Engineer: The target is a gamma-glutamylcyclotransferase family protein from Culicoides, possibly one domain of it.

Target sequence: MLLSSVIHRHSTNTENSDEIPFKSTLKRVFLYGTLKTGEKNHHLLQCNGNGISKFMCKAITCIKMPLVVATHYNIPFLLNKPGVGYNVKGEIYEVDDQMLKVLDRLEDVGNFYDRETIIFDVLDSNHKESVEAFVYVLNKYPAGLLNESMMSDYRHCHVKRYISPKDRRHGTSKELLWKEY

Starting binder: MDERAREVEDLFDERDDALHDALDSGSVTQDEADELLDRWADASAVFMQSDDPDDRRAARRVMRDVIARLRQ

Structure prediction before any mutation:
Amino acid sequence: MLLSSVIHRHSTNTENSDEIPFKSTLKRVFLYGTLKTGEKNHHLLQCNGNGISKFMCKAITCIKMPLVVATHYNIPFLLNKPGVGYNVKGEIYEVDDQMLKVLDRLEDVGNFYDRETIIFDVLDSNHKESVEAFVYVLNKYPAGLLNESMMSDYRHCHVKRYISPKDRRHGTSKELLWKEY
Amino acid sequence: MDERAREVEDLFDERDDALHDALDSGSVTQDEADELLDRWADASAVFMQSDDPDDRRAARRVMRDVIARLRQ
């Protein structure tokens, strides 16, 4: 069962076509890895040519999921195995369609990661608050990945050095994951 | 923004080299590294997002100070 089917996935967002249709198309995305504030790829959210992104809140997954760092490039992966691992901390951003396409391309959606909708608890709120947001998860992954150390919060200084794509010699992230695990 | 992004990538590479050397040698603790990276996160956000060149210059200085601290 996919995570999105449990949380009442919507096939389309409601749009307001009266005044600001681009405002009504903003989507929420939960980021748990190298795109978070202070992490190595965060600047991709801040490039004008990539579209609009706006920090909304810190958040945590309502369900436990495995977050691991894997391959010799030390890439963080979130596995779609509900109930295993920890409640995962991250950040929710509001993004336009242009930015969402950039993120989907970076994550190779449909071939490697899938974009799912799940529910998150908002952190640092005076009252309990939950929100829906997109998250990038692996639905297909080698079983050996479950033997890696799981974490609740990815921080670069807590893990081995992440190797950016520009410094990689061979293979896509998908190819390396299936080769190494 | 492309120029800023390129500069930030270069600064991150320099920080990561210094950070891992410092953690490997034990010259900083994990807690000290966490604190320095929190300062970095605040500064890098200002550097990438502020329209004020004085704010960007101050943010760049903070990022360089973090690198220098990691190198001792």

Analyst: All the structures and effects here come from a prediction model, and real binding may differ.

Engineer: The first mutant has proline in place of Arg15 and asparagine in place of Gln49. The binder's Arg15 grazes the target's Gly38 and His156, while Gln49 rests against target Gln46. What happens?

Analyst: The pair is predicted to be damaging, and the model cannot place the binder reliably. Proline may disrupt the first helix, though the two swaps can't be judged separately.

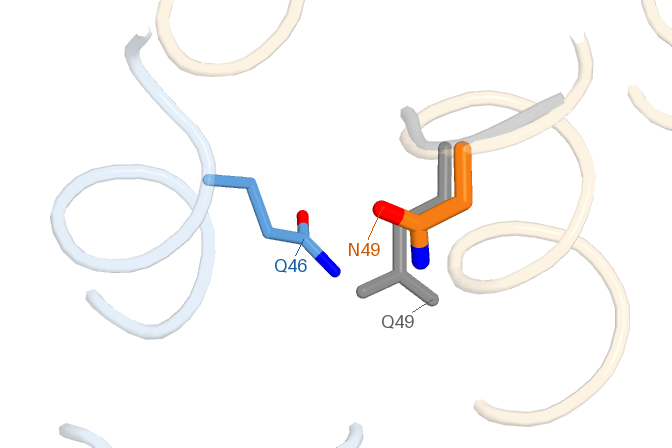
Asparagine in place of Gln49 near target Gln46, with the mutant laid onto the earlier pose, the old side chain gray, the new one orange and target residues blue. In every panel, a dashed line is a polar contact in that particular model; only those that persist from model to model count as bonds in the text.

Engineer: What about isoleucine in place of Ala33, which sits in the second helix without a steady target contact?

Analyst: That is predicted to be damaging, again with no dependable pose. A bulky, branched side chain may not fit there, but no contacts are available to confirm it.

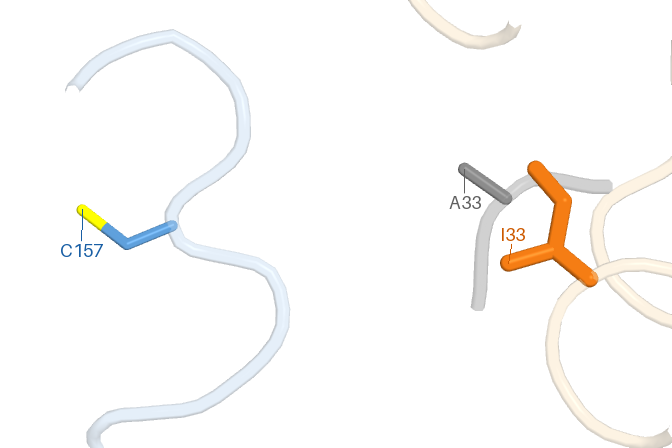
Isoleucine in place of Ala33, with target Cys157.

Engineer: And tyrosine in place of Phe12, whose ring lies against the target's Glu39 and Lys40 from the first helix?

Analyst: This swap is predicted to be advantageous and enters the parent sequence. Tyrosine keeps that packing and adds a hydrogen bond to the backbone of Glu39. Its hydroxyl probably suits the exposed polar groups of this loop. The binder's Arg15 also gains a bond to the target's Gly38 backbone.

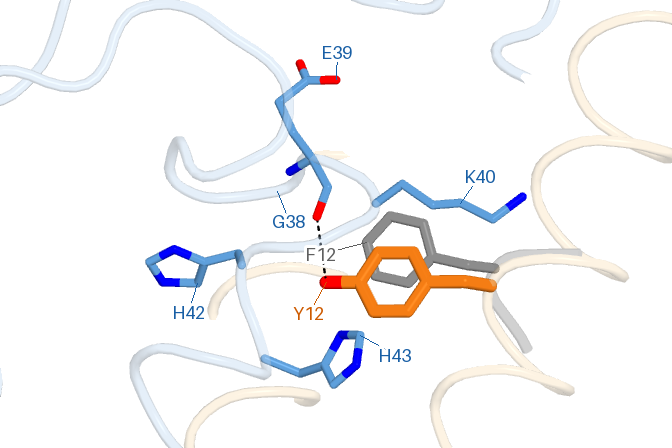
Tyrosine in place of Phe12, with target Gly38, Glu39, Lys40, His42 and His43.

Engineer: In the second helix, Leu37 touches target Cys157. How does isoleucine in place of Leu37 fare?

Analyst: It is predicted to be advantageous, so it stays. Isoleucine reaches the target's Gly38 as well as Cys157, although binder Asp38 loses a salt bridge to target Arg155. The different branching may fit better between those parts of the target.

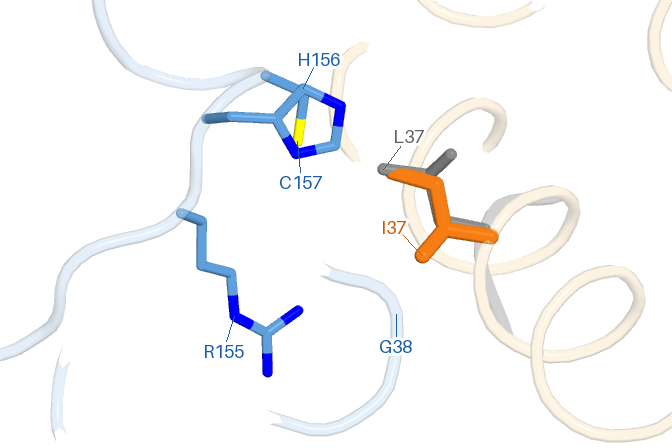
Isoleucine in place of Leu37, with target Gly38, Arg155, His156 and Cys157.

Engineer: Take glycine in place of Asp13 with threonine in place of Gln30. Asp13 forms salt bridges with the target's Lys40 and Lys166, though it lies near the like-charged Asp167. Gln30 hydrogen-bonds to target His158 and the Cys157 backbone.

Analyst: Together they are predicted to be damaging. Gly13 has no steady contact, and Thr30 only leans on His158. Binder Glu9 picks up Lys166, apparently without making up for the lost polar contacts. Either swap could be responsible.

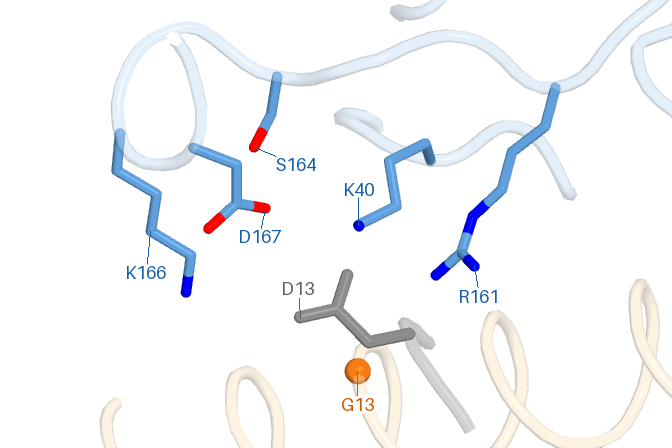
Glycine in place of Asp13, with target Lys40, Arg161, Ser164, Lys166 and Asp167.

Engineer: Suppose we have alanine in place of Arg15 and asparagine in place of Gln30. Arg15 now bonds to target His156 and the Gly38 backbone, and Gln30 still bonds to Cys157 and His158.

Analyst: This mutant is also predicted to be damaging. Ala15 loses steady contact, Asn30 touches His158 without either hydrogen bond, and binder Asp16 lets go of target Lys40 and His156. Both new side chains may be too short to reach their bonding partners.

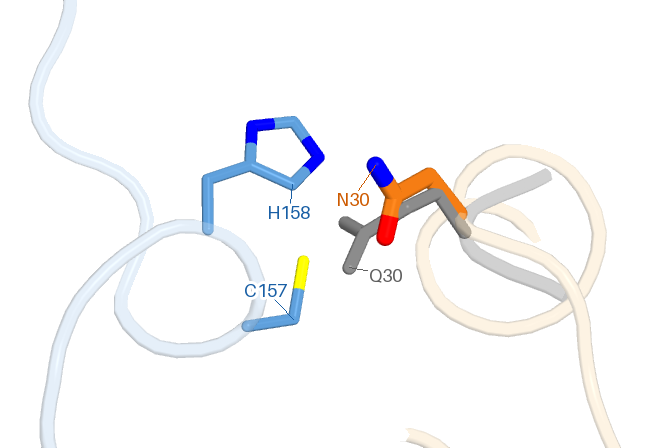
Asparagine in place of Gln30, with target Cys157 and His158.

Engineer: Early in the first helix, Ala5 just brushes target His43. What does serine in place of Ala5 do?

Analyst: It is predicted to be tolerated, with no real change, and the parent sequence keeps alanine. Serine only skims the target's His43 and Cys47, probably too lightly to matter.

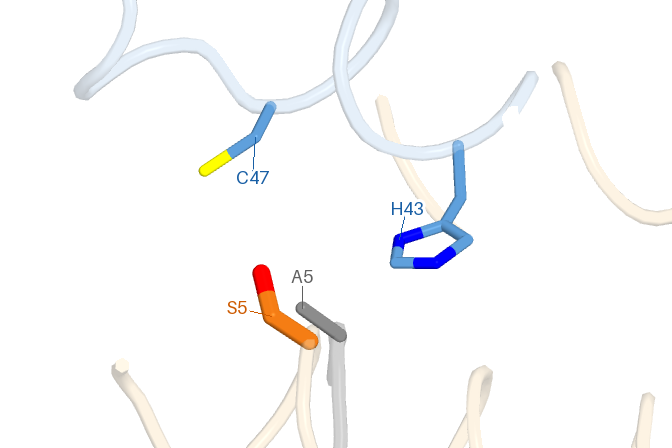
Serine in place of Ala5, with target His43 and Cys47.

Engineer: And glutamate in place of Asp31, a second-helix residue with no stable target contact?

Analyst: The prediction is neutral, so the swap is tolerated but not kept. Glutamate has the same charge and finds no steady partner either.

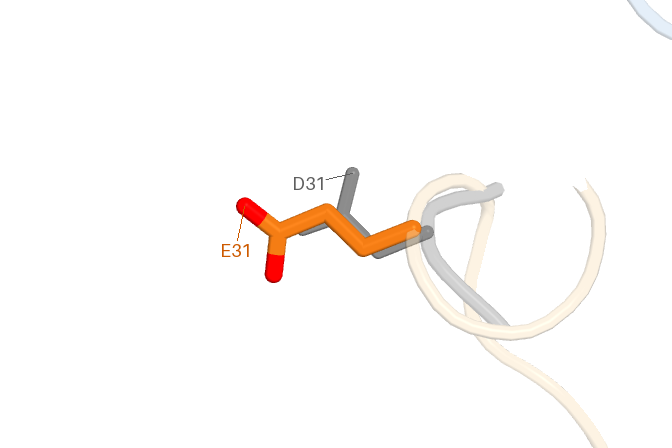
Glutamate in place of Asp31, with no target residue near enough to draw.

Engineer: What about glycine in place of Ile37, which sits against the target's Gly38 and Cys157?

Analyst: That too is predicted to be tolerated, without a gain, and isoleucine remains. Glycine only grazes target Arg155 and His156, while binder Tyr12 and Arg15 settle against Gly38 and His156 respectively. They may compensate, which suggests that packing from position 37 is dispensable and leaves isoleucine's earlier advantage only partly explained.

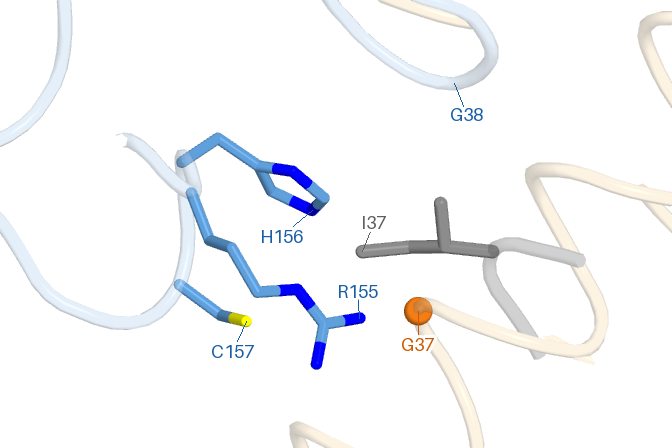
Glycine in place of Ile37, with target Gly38, Arg155, His156 and Cys157.

Engineer: Now consider serine in place of Ala5 with tyrosine in place of Arg15. Ala5 lightly touches target His43, and Arg15 bonds to Gly38 and His156.

Analyst: The combination is predicted to be advantageous, and both swaps join the parent sequence. Ser5 now hydrogen-bonds to His43. Tyr15 gives up Gly38 but both bonds to His156 and packs against it, as an aromatic ring with a hydroxyl can. Serine alone made no difference, so tyrosine probably matters more, though the two may cooperate.

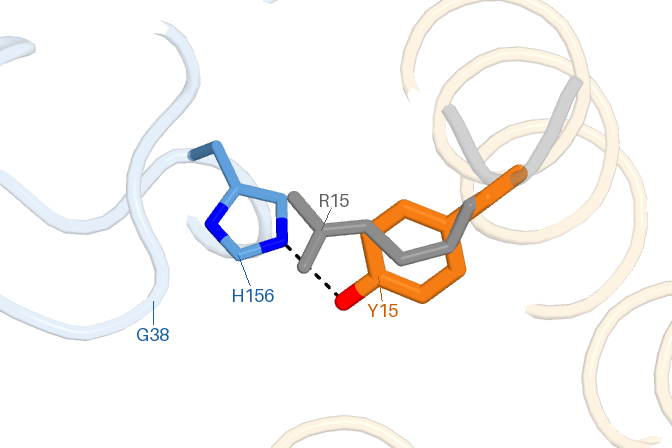
Tyrosine in place of Arg15, with target Gly38 and His156.

Engineer: Further along that helix, Asp17 forms a salt bridge with target Arg161, and Leu19 touches Cys157. What comes of glycine in place of Asp17 and glutamate in place of Leu19?

Analyst: These are predicted to be advantageous together, and both carry forward. Glu19 hydrogen-bonds to target His156. Gly17 hardly meets Arg161, but binder Asp16 takes over the salt bridge and the Asp13 backbone bonds to that arginine too. The rearranged polar network may explain the gain, with neither swap isolated.

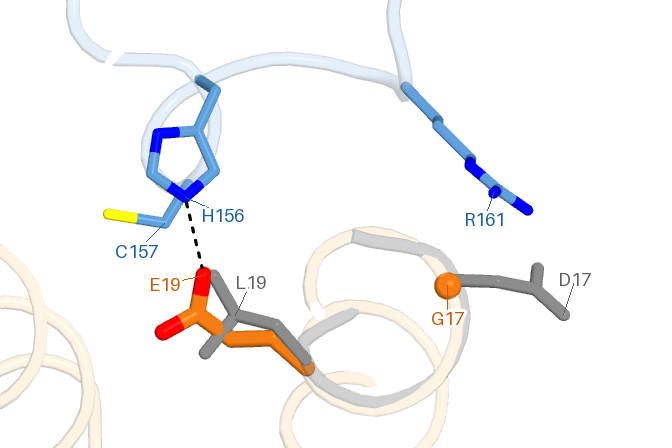
Glutamate in place of Leu19 and glycine in place of Asp17, with target His156, Cys157 and Arg161.

Engineer: How about serine in place of His20 and phenylalanine in place of Ile37? His20 bonds to the backbone of target His156 and Val159 and lies against His156 and Arg161. Ile37 now contacts Arg155 and Cys157.

Analyst: This mutant is predicted to be severely damaging. Ser20 only brushes the target's Arg161 and Asp167. Phe37 spreads over Gly38, Glu39, Lys40 and His156, while binder Tyr12 loses its bonds to Gly38 and His156. Losing the histidine's bonds may be costly, and the large ring may also crowd Tyr12.

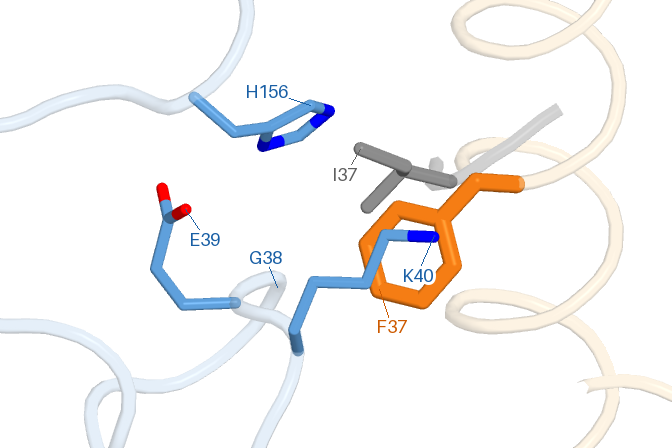
Phenylalanine in place of Ile37, with target Gly38, Glu39, Lys40 and His156, and the old binder laid onto the new pose.

Engineer: And from those same contacts, tyrosine in place of His20 with threonine in place of Ile37?

Analyst: Severe damage is predicted here too. Tyr20 makes no steady contact, Thr37 touches only target Gly38, and the binder's Gln30 and Ala33 lose Cys157. Since even glycine is tolerated at 37 in an earlier parent sequence, losing His20 is the likelier cause in both mutants, although it is never swapped alone.

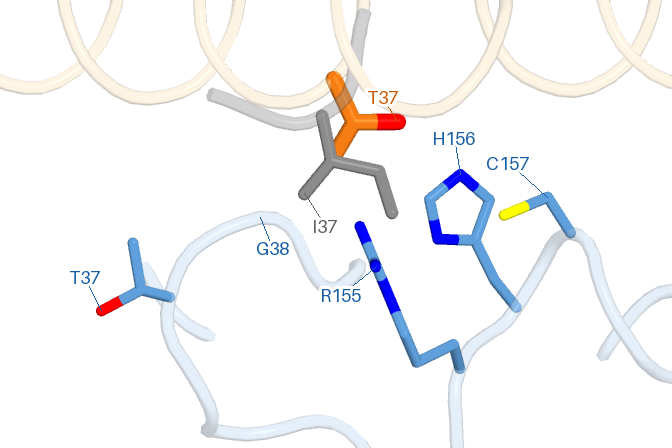
Threonine in place of Ile37, with the target's Thr37, Gly38, Arg155, His156 and Cys157.

Engineer: Ala41, in the second helix, makes only glancing contact with target Thr37 and Gly38. What about proline in place of Ala41?

Analyst: It is predicted to be damaging. Pro41 packs against Thr37 and its backbone bonds to target Gln46, but the binder loses the bonds from Ser5 to His43 and Gln30 to Cys157. Proline lacks the amide hydrogen a helix needs, so it may bend this one and shift distant contacts.

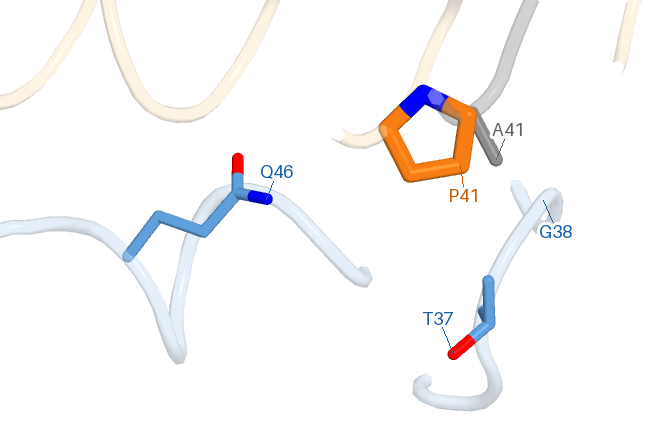
Proline in place of Ala41, with target Thr37, Gly38 and Gln46.

Engineer: And asparagine in place of Asp2, which lies in the binder's opening loop, just touching target Cys47?

Analyst: The swap is predicted to be tolerated, with no benefit, and is not kept. Asn2 rests more fully on Cys47, but this edge contact seems to matter little.

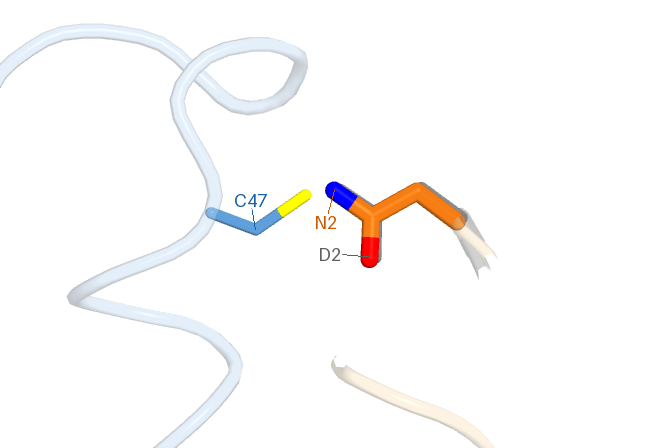
Asparagine in place of Asp2, with target Cys47.

Engineer: Which design comes out best overall?

Analyst: The parent sequence carrying Ser5, Tyr12, Tyr15, Gly17, Glu19 and Ile37. It is predicted to be far better than the start, with a confidently modelled interface.

Final binder: MDERSREVEDLYDEYDGAEHDALDSGSVTQDEADELIDRWADASAVFMQSDDPDDRRAARRVMRDVIARLRQ

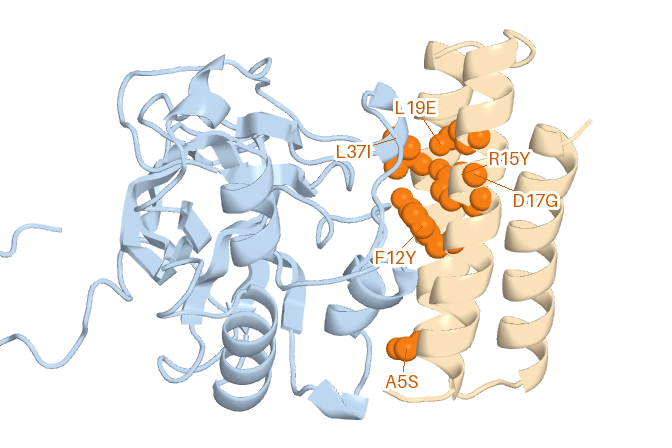
The final complex, with the target pale blue, the binder pale orange and side chains that differ from the start as orange spheres.

Engineer: So what does this target want from a binder?

Analyst: The predictions favor a first helix that combines ring packing with hydrogen bonds. Tyrosine at 12 engages the target's loop from Gly38 to Lys40, and joins tyrosine at 15, glutamate at 19 and histidine at 20 around target His156. Acidic side chains at 13 and 16 pair with the target's Lys40, Lys166 and Arg161. The binder's Ser5, Val8, Glu9 and Met48 surround target His43.

On the second helix, they favor glutamine's reach at 30 and a small residue at 33, both beside target Cys157. Isoleucine suits 37, though glycine is tolerated. They argue against proline within either helix, bulk at 33, shortening the polar side chains at 13, 15 and 30, and especially replacing His20, although the evidence at 13, 15, 20 and 30 comes from paired swaps.